# Designing a minibinder against a Nocardiopsis DUF5753 protein

An exposed β-strand edge poses a chemical problem with two parts. Its backbone offers hydrogen bonds that water can already satisfy, while the side chains beside it mix greasy surface with polar and charged groups. This was the site presented to a 77-residue minibinder by a DUF5753 domain-containing protein from Nocardiopsis, whose sequence here may cover just one domain. All structures and effects on binding were computer predictions, and none was measured.

Target sequence: MTTRFVTTVFDGGQAALKTEESAHATWQYAPGAMPGLLQTPDYATALADALPHLDEGREDHFRLRMERGQQMRELTHLRHCFLLSGAVHDHAPHTELMEDQRAHLADLDRLDHIEIRVRPAAPVLTDPTGFTIRGQSAWVECGDLYFAAPGDVQTWIAEWERLWSCAVPLATYQRGNR

Starting binder: MSLKIKLGDLPFEVDIKVDEEKDQIEIDVNNKGLSEDLSPEQVSQILKKLEPPLEKIKKSLERRRKRRKKKKKKEKE

Here is the predicted structure of the unmutated complex.
Amino acid sequence: MTTRFVTTVFDGGQAALKTEESAHATWQYAPGAMPGLLQTPDYATALADALPHLDEGREDHFRLRMERGQQMRELTHLRHCFLLSGAVHDHAPHTELMEDQRAHLADLDRLDHIEIRVRPAAPVLTDPTGFTIRGQSAWVECGDLYFAAPGDVQTWIAEWERLWSCAVPLATYQRGNR
Amino acid sequence: MSLKIKLGDLPFEVDIKVDEEKDQIEIDVNNKGLSEDLSPEQVSQILKKLEPPLEKIKKSLERRRKRRKKKKKKEKE
């Protein structure tokens, strides 16, 4: 049995983002970093500054990320569900940067078409890699690379529903995480 | 590039091919005894083990991409 993964390295995940109109929902599990659609400008800048070196096109990727975040807020007919790890949400507690980032999440979560949940710390050995489901397509993450998910999309939908069902709504998580 | 990965007792043979003209990476994960596609858990475990070699390949492609752009600019002159 052969399972094949293919990616185009420098497209910034463009294939994963193309099918917005045919999909009325996007589901994103993000265990390793704040999803770009959820980032404040300051978070995005700090993340870019922490990388080992600057790549060509970095400013264009930043601008596109901010524009897509704005589109997400404005296109209320497109539903977005985000599942964050506790590690991503809780990073750098008591910094102004992350306090603002977490407040931004709460603002987004109040919108009818956006839902954010936090996956509490899981057993260390089996935390899944990130993936995104949009319409009839699924994408898996490896570092900052995106591969078309192998196999039937229904398998990935079932995995999403399993993770989502055990996750804590953002407002509940933030009340417990004073 | 070829690697061998084990998930418990399940051996996988992984071939990674790079298309430098298209900046594409293709990964073939093989197990002759397996009759079904990899589960999400298996995909996750394999990709985590592949992350270091994939990072090296990505950096090599970045260097080659810079070289191609510099060569194209020089040819226009």

In the starting model, the binder's third strand, from D23 to N31, paired with the target's backbone between M1 and V9. The binder's helix lay alongside, reaching target F5, V9, F10, V140, C142 and F147. Each step altered the current lead, meaning the best design so far, and was compared with it. Substituted positions always belong to the binder.

## 1. I25→D

I25→D was predicted to be harmful. In the middle of the pairing strand, isoleucine had rested against target V9 and formed a backbone hydrogen bond with target T7. Aspartate kept neither and only grazed target T8 and F10. The binder shifted, and its D23 and Q24 lost their hydrogen bonds too. A carboxylate was probably too costly to strip of water beside this nonpolar surface, and isoleucine stayed.

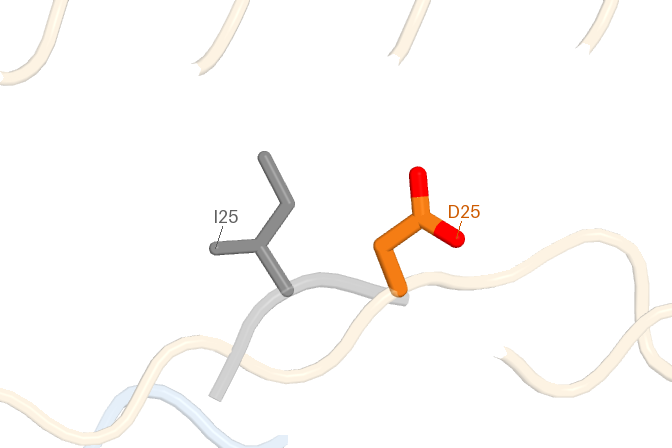
I25→D with the old binder overlaid on the new pose, old side chain gray and new orange; target residues, blue elsewhere, are too distant to appear. Each close-up shows one of several predicted models, with close polar atoms joined by dashes; the text counts only contacts that most of the models share.

## 2. D28→E, V29→I and L38→A

Together, D28→E, V29→I and L38→A were predicted to be harmful. On the strand, E28 still touched target T2 and R4 but lacked the aspartate's salt bridge to R4, while I29 kept the valine's contacts with target T3 and F5. In the loop, A38 exchanged leucine's packing against target T3 for a backbone hydrogen bond. Either loss could have mattered, and the whole set was dropped.

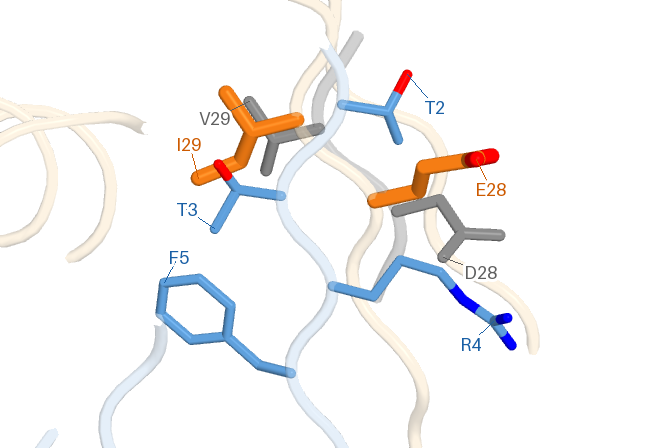
V29→I and D28→E beside target T2, T3, R4 and F5.

## 3. E26→I

The strand substitution E26→I was predicted to be harmless, though no improvement. Glutamate had lain across target R4 and V6, forming a salt bridge with the arginine. Isoleucine covered the same residues without it. Added nonpolar contact may have offset the lost ion pair, and the current lead stood.

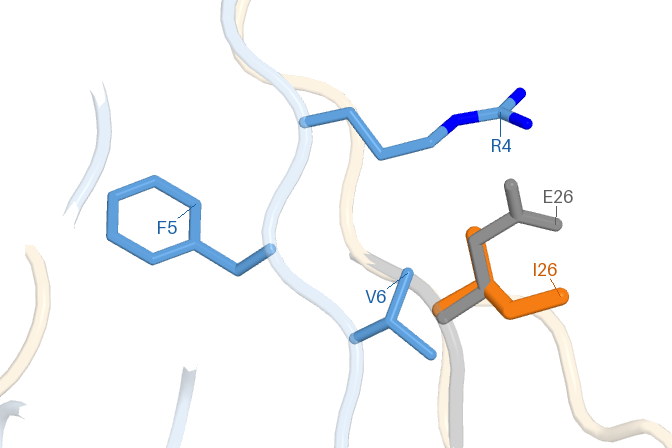
E26→I near target R4, F5 and V6.

## 4. K58→Y

K58→Y, on the helix, came out as harmless in the prediction. Lysine had formed a salt bridge with target D144. Tyrosine still touched D144 and also reached target V9, F10 and L145. Trading a charge pair for broader packing appeared to break even, so lysine remained.

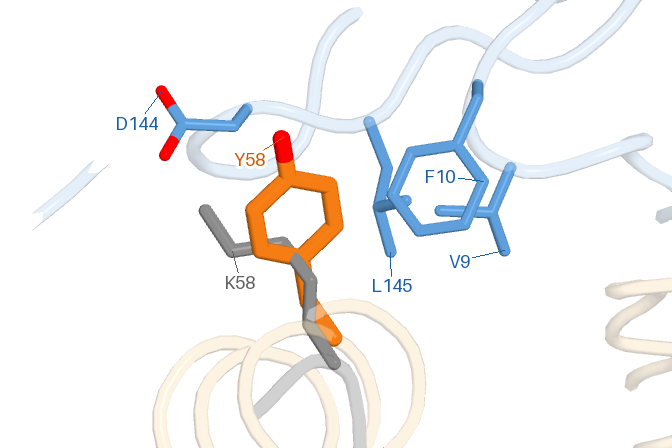
K58→Y among target V9, F10, D144 and L145.

## 5. I27→V

Shortening a strand side chain with I27→V was predicted to be harmless. Valine preserved the backbone hydrogen bond to target F5 and the contacts with the rings of target F5 and F147. Both amino acids are β-branched and suit strands, which may explain the tolerance. The substitution was not adopted.

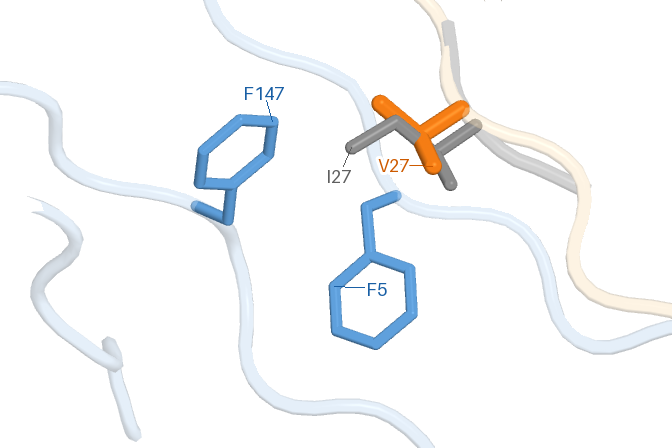
I27→V against target F5 and F147.

## 6. Q24→A, L54→D and E62→D

The combination of Q24→A, L54→D and E62→D was predicted to be very harmful and was discarded. On the strand, alanine lost glutamine's hydrogen bond to target T8. On the helix, L54 had touched target F147 and E62 had touched target F10, but neither aspartate held a steady contact. The salt bridge from binder E26 to target R4 also vanished.

Placing a charge where leucine had met an aromatic ring was a plausible cause, and aspartate is also poor at forming helices. However, none of these substitutions was tested alone.

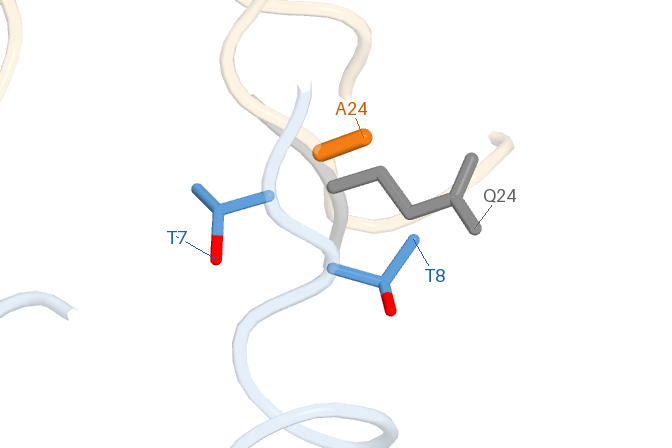
Q24→A beside target T7 and T8.

## 7. D23→E

D23→E was predicted to be harmless, with no gain to carry forward. At the start of the pairing strand, either acid formed a backbone hydrogen bond with target V9 and leaned against target F10. Because that bond came from the main chain, side-chain length probably mattered little.

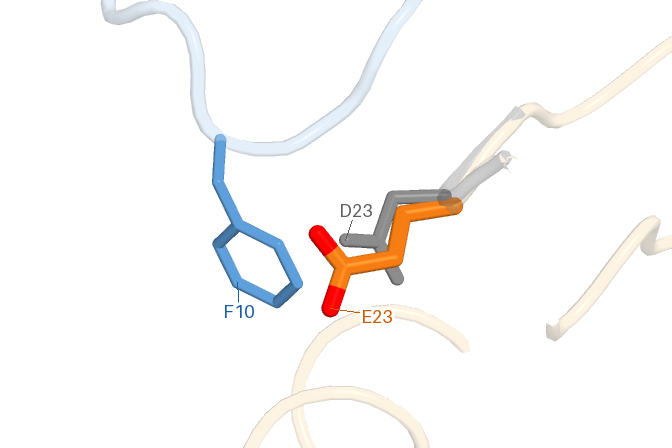
D23→E next to target F10.

## 8. L47→F, K58→Y and E62→V

The helix substitutions L47→F, K58→Y and E62→V were jointly predicted to be helpful, and this design became the current lead. F47 retained leucine's contacts with target F5, V140 and C142 and extended to target F147. Y58 gave up the salt bridge with target D144 and lay against target V9, L54 and L145. V62 met target F10 as glutamate had, but without a charge. Nearby, binder I25 gained contact with target T7 and F147, while binder I27 lost its packing against target F5.

Fuller coverage of the target's hydrophobic surface was a reasonable explanation. Since K58→Y alone had made little difference, the gain probably required F47, V62 or some interplay within the set.

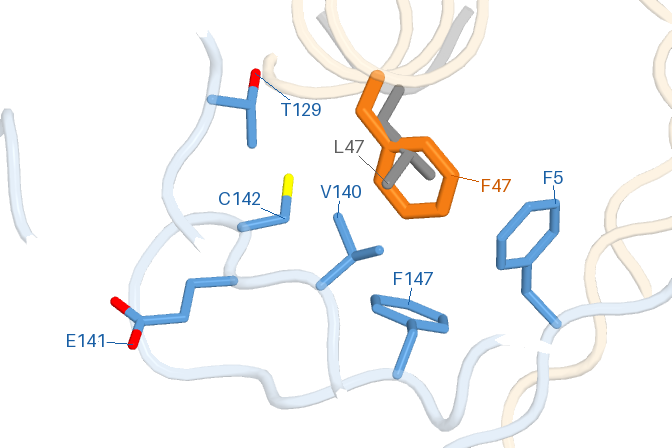
L47→F surrounded by target F5, T129, V140, E141, C142 and F147.

## 9. E26→I, V43→T and K66→R

Taken together, E26→I, V43→T and K66→R were predicted to be harmless. I26 again covered target R4 and V6 without a salt bridge. On the helix, T43 matched the similarly shaped valine's contacts with target F5, V140 and W156, and R66 formed a salt bridge with target E56, which lysine had only touched. Binder S44 and K48 lost hydrogen bonds to target T129 and D127, respectively. Gains and losses may have cancelled, and the current lead was retained.

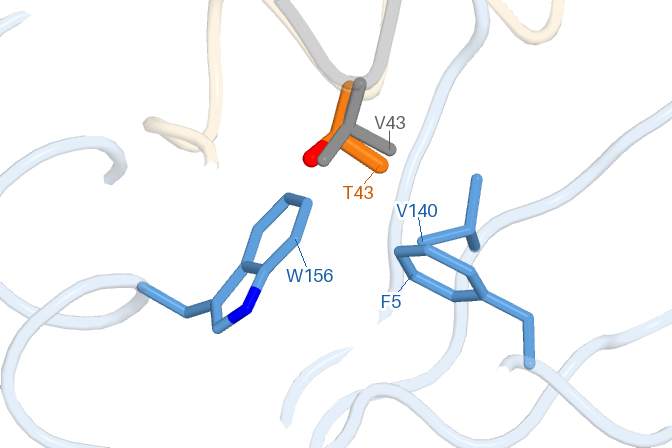
V43→T facing target F5, V140 and W156.

## 10. E26→F

On its own, E26→F was predicted to be helpful, and it entered the current lead. Phenylalanine lay over target R4 and V6, giving up glutamate's salt bridge. Isoleucine had reached the same residues without benefit, so hydrophobicity alone seemed an incomplete explanation. A broad, flat ring may have covered the valine and arginine better, perhaps adding a cation–π interaction.

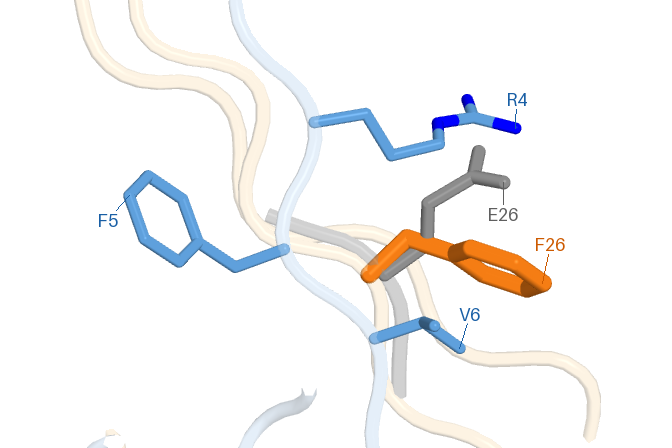
E26→F alongside target R4, F5 and V6.

## 11. K69→E

The charge reversal K69→E was predicted to be harmless. Far along the helix, lysine had formed a salt bridge with target E56, whereas glutamate had no lasting target contact. This peripheral ion pair apparently contributed little, perhaps because water competed for both charges. Lysine was kept.

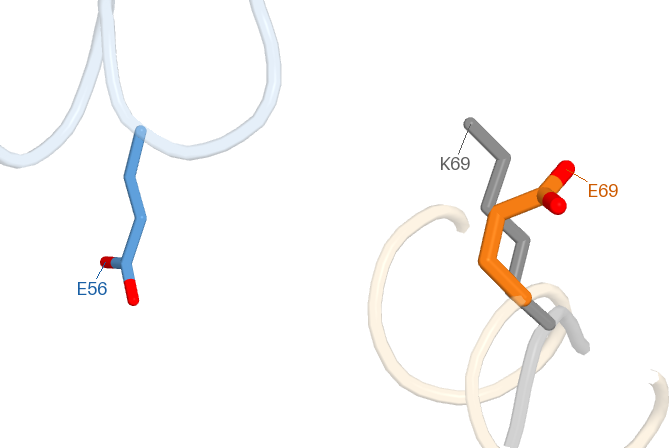
K69→E shown with target E56.

## 12. D23→E

Repeated on the current lead, D23→E was again predicted to be harmless and was not retained. The backbone hydrogen bond to target V9 and the contact with target F10 both persisted, consistent with this end of the strand accepting either acid.

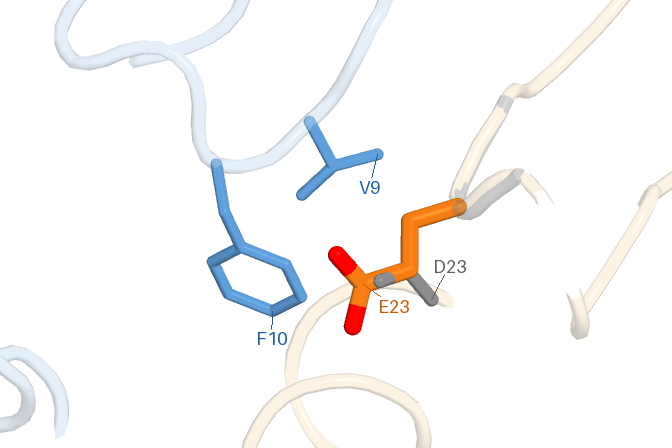
D23→E near target V9 and F10.

## 13. I25→F

For I25→F, the predicted effect was harmless, and isoleucine remained. The ring kept the contacts with target V9 and F147 and the backbone bond to target T7, but lost the packing against T7. Neighbors adjusted: binder I27 reached target C142, while binder F47 lost target F147. Set beside step 1, this suggested that the position needed nonpolar character but gained nothing from extra bulk.

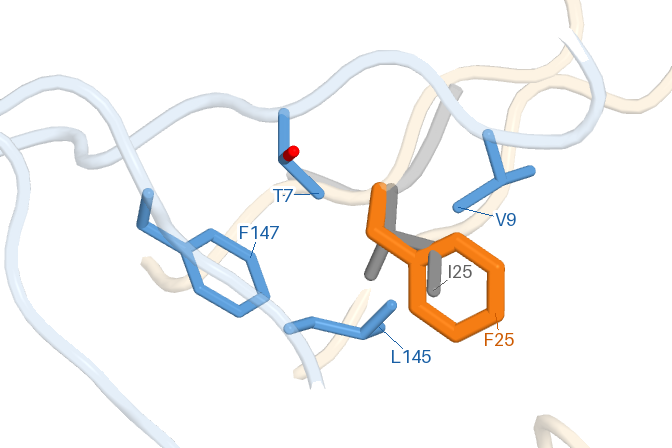
I25→F among target T7, V9, L145 and F147.

## 14. K69→Y

K69→Y was predicted to be harmless, leaving the current lead unchanged. Tyrosine touched target E56 but could not reproduce lysine's salt bridge. With positive, negative and aromatic side chains faring alike, this helix position appeared to have little influence.

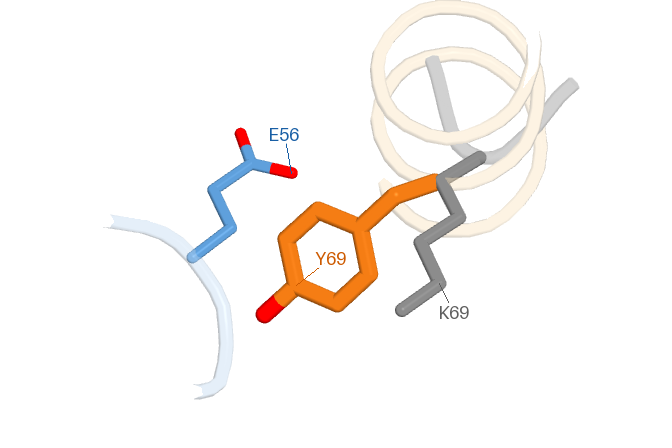
K69→Y beside target E56.

## 15. V29→L, S44→Y and E51→L

As a group, V29→L, S44→Y and E51→L were predicted to be harmful and were set aside. L29 on the strand preserved contacts with target T3 and F5, and L51 on the helix still touched target C142. The clearest change was at helix position 44, where serine had nestled against target P128 and hydrogen-bonded to target T129. Tyrosine lost these interactions and met target F131 instead. Binder L38 also lost target T3 and F5. The ring may have been too large for the serine's niche, although its effect was not isolated.

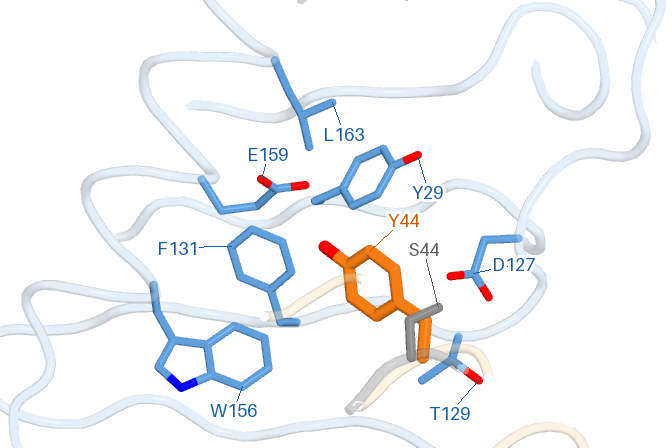
S44→Y with target Y29, D127, T129, F131, W156, E159 and L163.

## 16. D28→E, L34→M and K48→L

Combining D28→E, L34→M and K48→L was predicted to be harmful, so none was kept. This time E28 preserved the salt bridge with target R4, and M34 in the loop only brushed target M1, as leucine had. On the helix, L48 could not replace lysine's hydrogen bond to the backbone of target D127. Binder F26 also lost contact with target R4, and binder L38 with target F5. Any of these losses could have contributed.

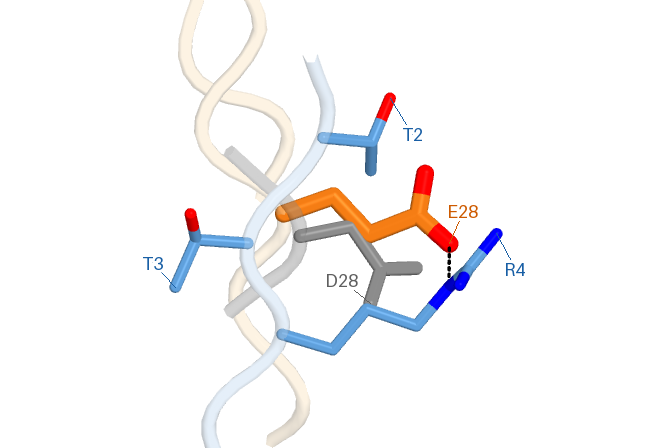
D28→E near target T2, T3 and R4.

## 17. F47→Y

Adding a hydroxyl through F47→Y was predicted to be harmful, and phenylalanine stayed. Both rings touched target F5, V140, C142 and F147, so the contacts did not explain the difference. One possibility was that the hydroxyl sat in this nonpolar pocket without a good hydrogen-bonding partner.

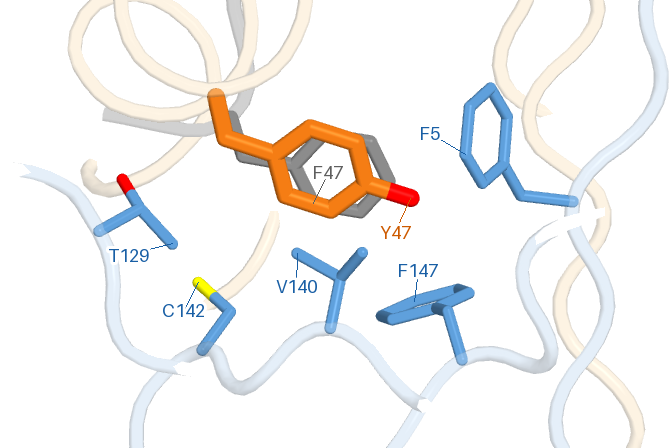
F47→Y within target F5, T129, V140, C142 and F147.

## The resulting design

The best design came from step 10 and carried E26→F, L47→F, K58→Y and E62→V. It was predicted to bind better than the starting design, with a confidently modelled interface.

Final binder: MSLKIKLGDLPFEVDIKVDEEKDQIFIDVNNKGLSEDLSPEQVSQIFKKLEPPLEKIYKSLVRRRKRRKKKKKKEKE

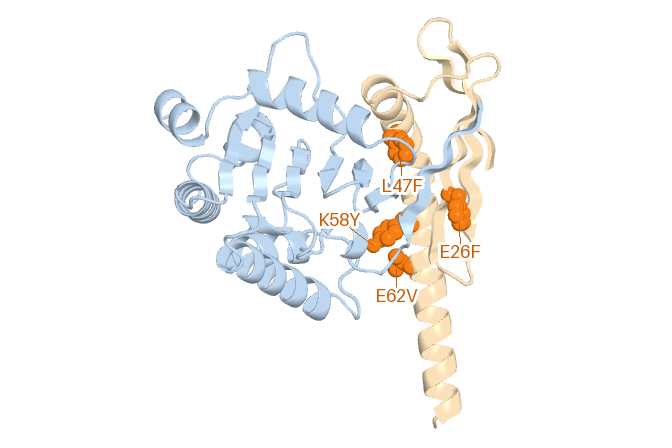
The whole final complex, with the target pale blue, the binder pale orange and the side chains that differ from the start as orange spheres.

## What this target wants from a binder

The predictions favored a strand paired with the target's M1–V9 edge through binder positions 23, 25, 27, 29 and 31. Nonpolar side chains suited this strand: isoleucine or phenylalanine at 25, isoleucine or valine at 27, and phenylalanine at 26 over target R4 and V6.

On the helix, they favored phenylalanine at 47, against target F5, V140, C142 and F147, in combination with tyrosine at 58 and valine at 62 near target V9 and F10. L54, S44 and K48 on the helix and Q24, D28 and L38 elsewhere looked worth preserving, although that evidence came only from grouped substitutions. The salt bridges from positions 26, 58 and 69 appeared dispensable.

The predictions argued most directly against aspartate at 25 and tyrosine at 47, and more tentatively against a charge at 54 or a bulky ring at 44. Overall, they favored intact strand pairing beside a closely fitted nonpolar core, with hydrogen bonds to target D127 and T129 at its rim.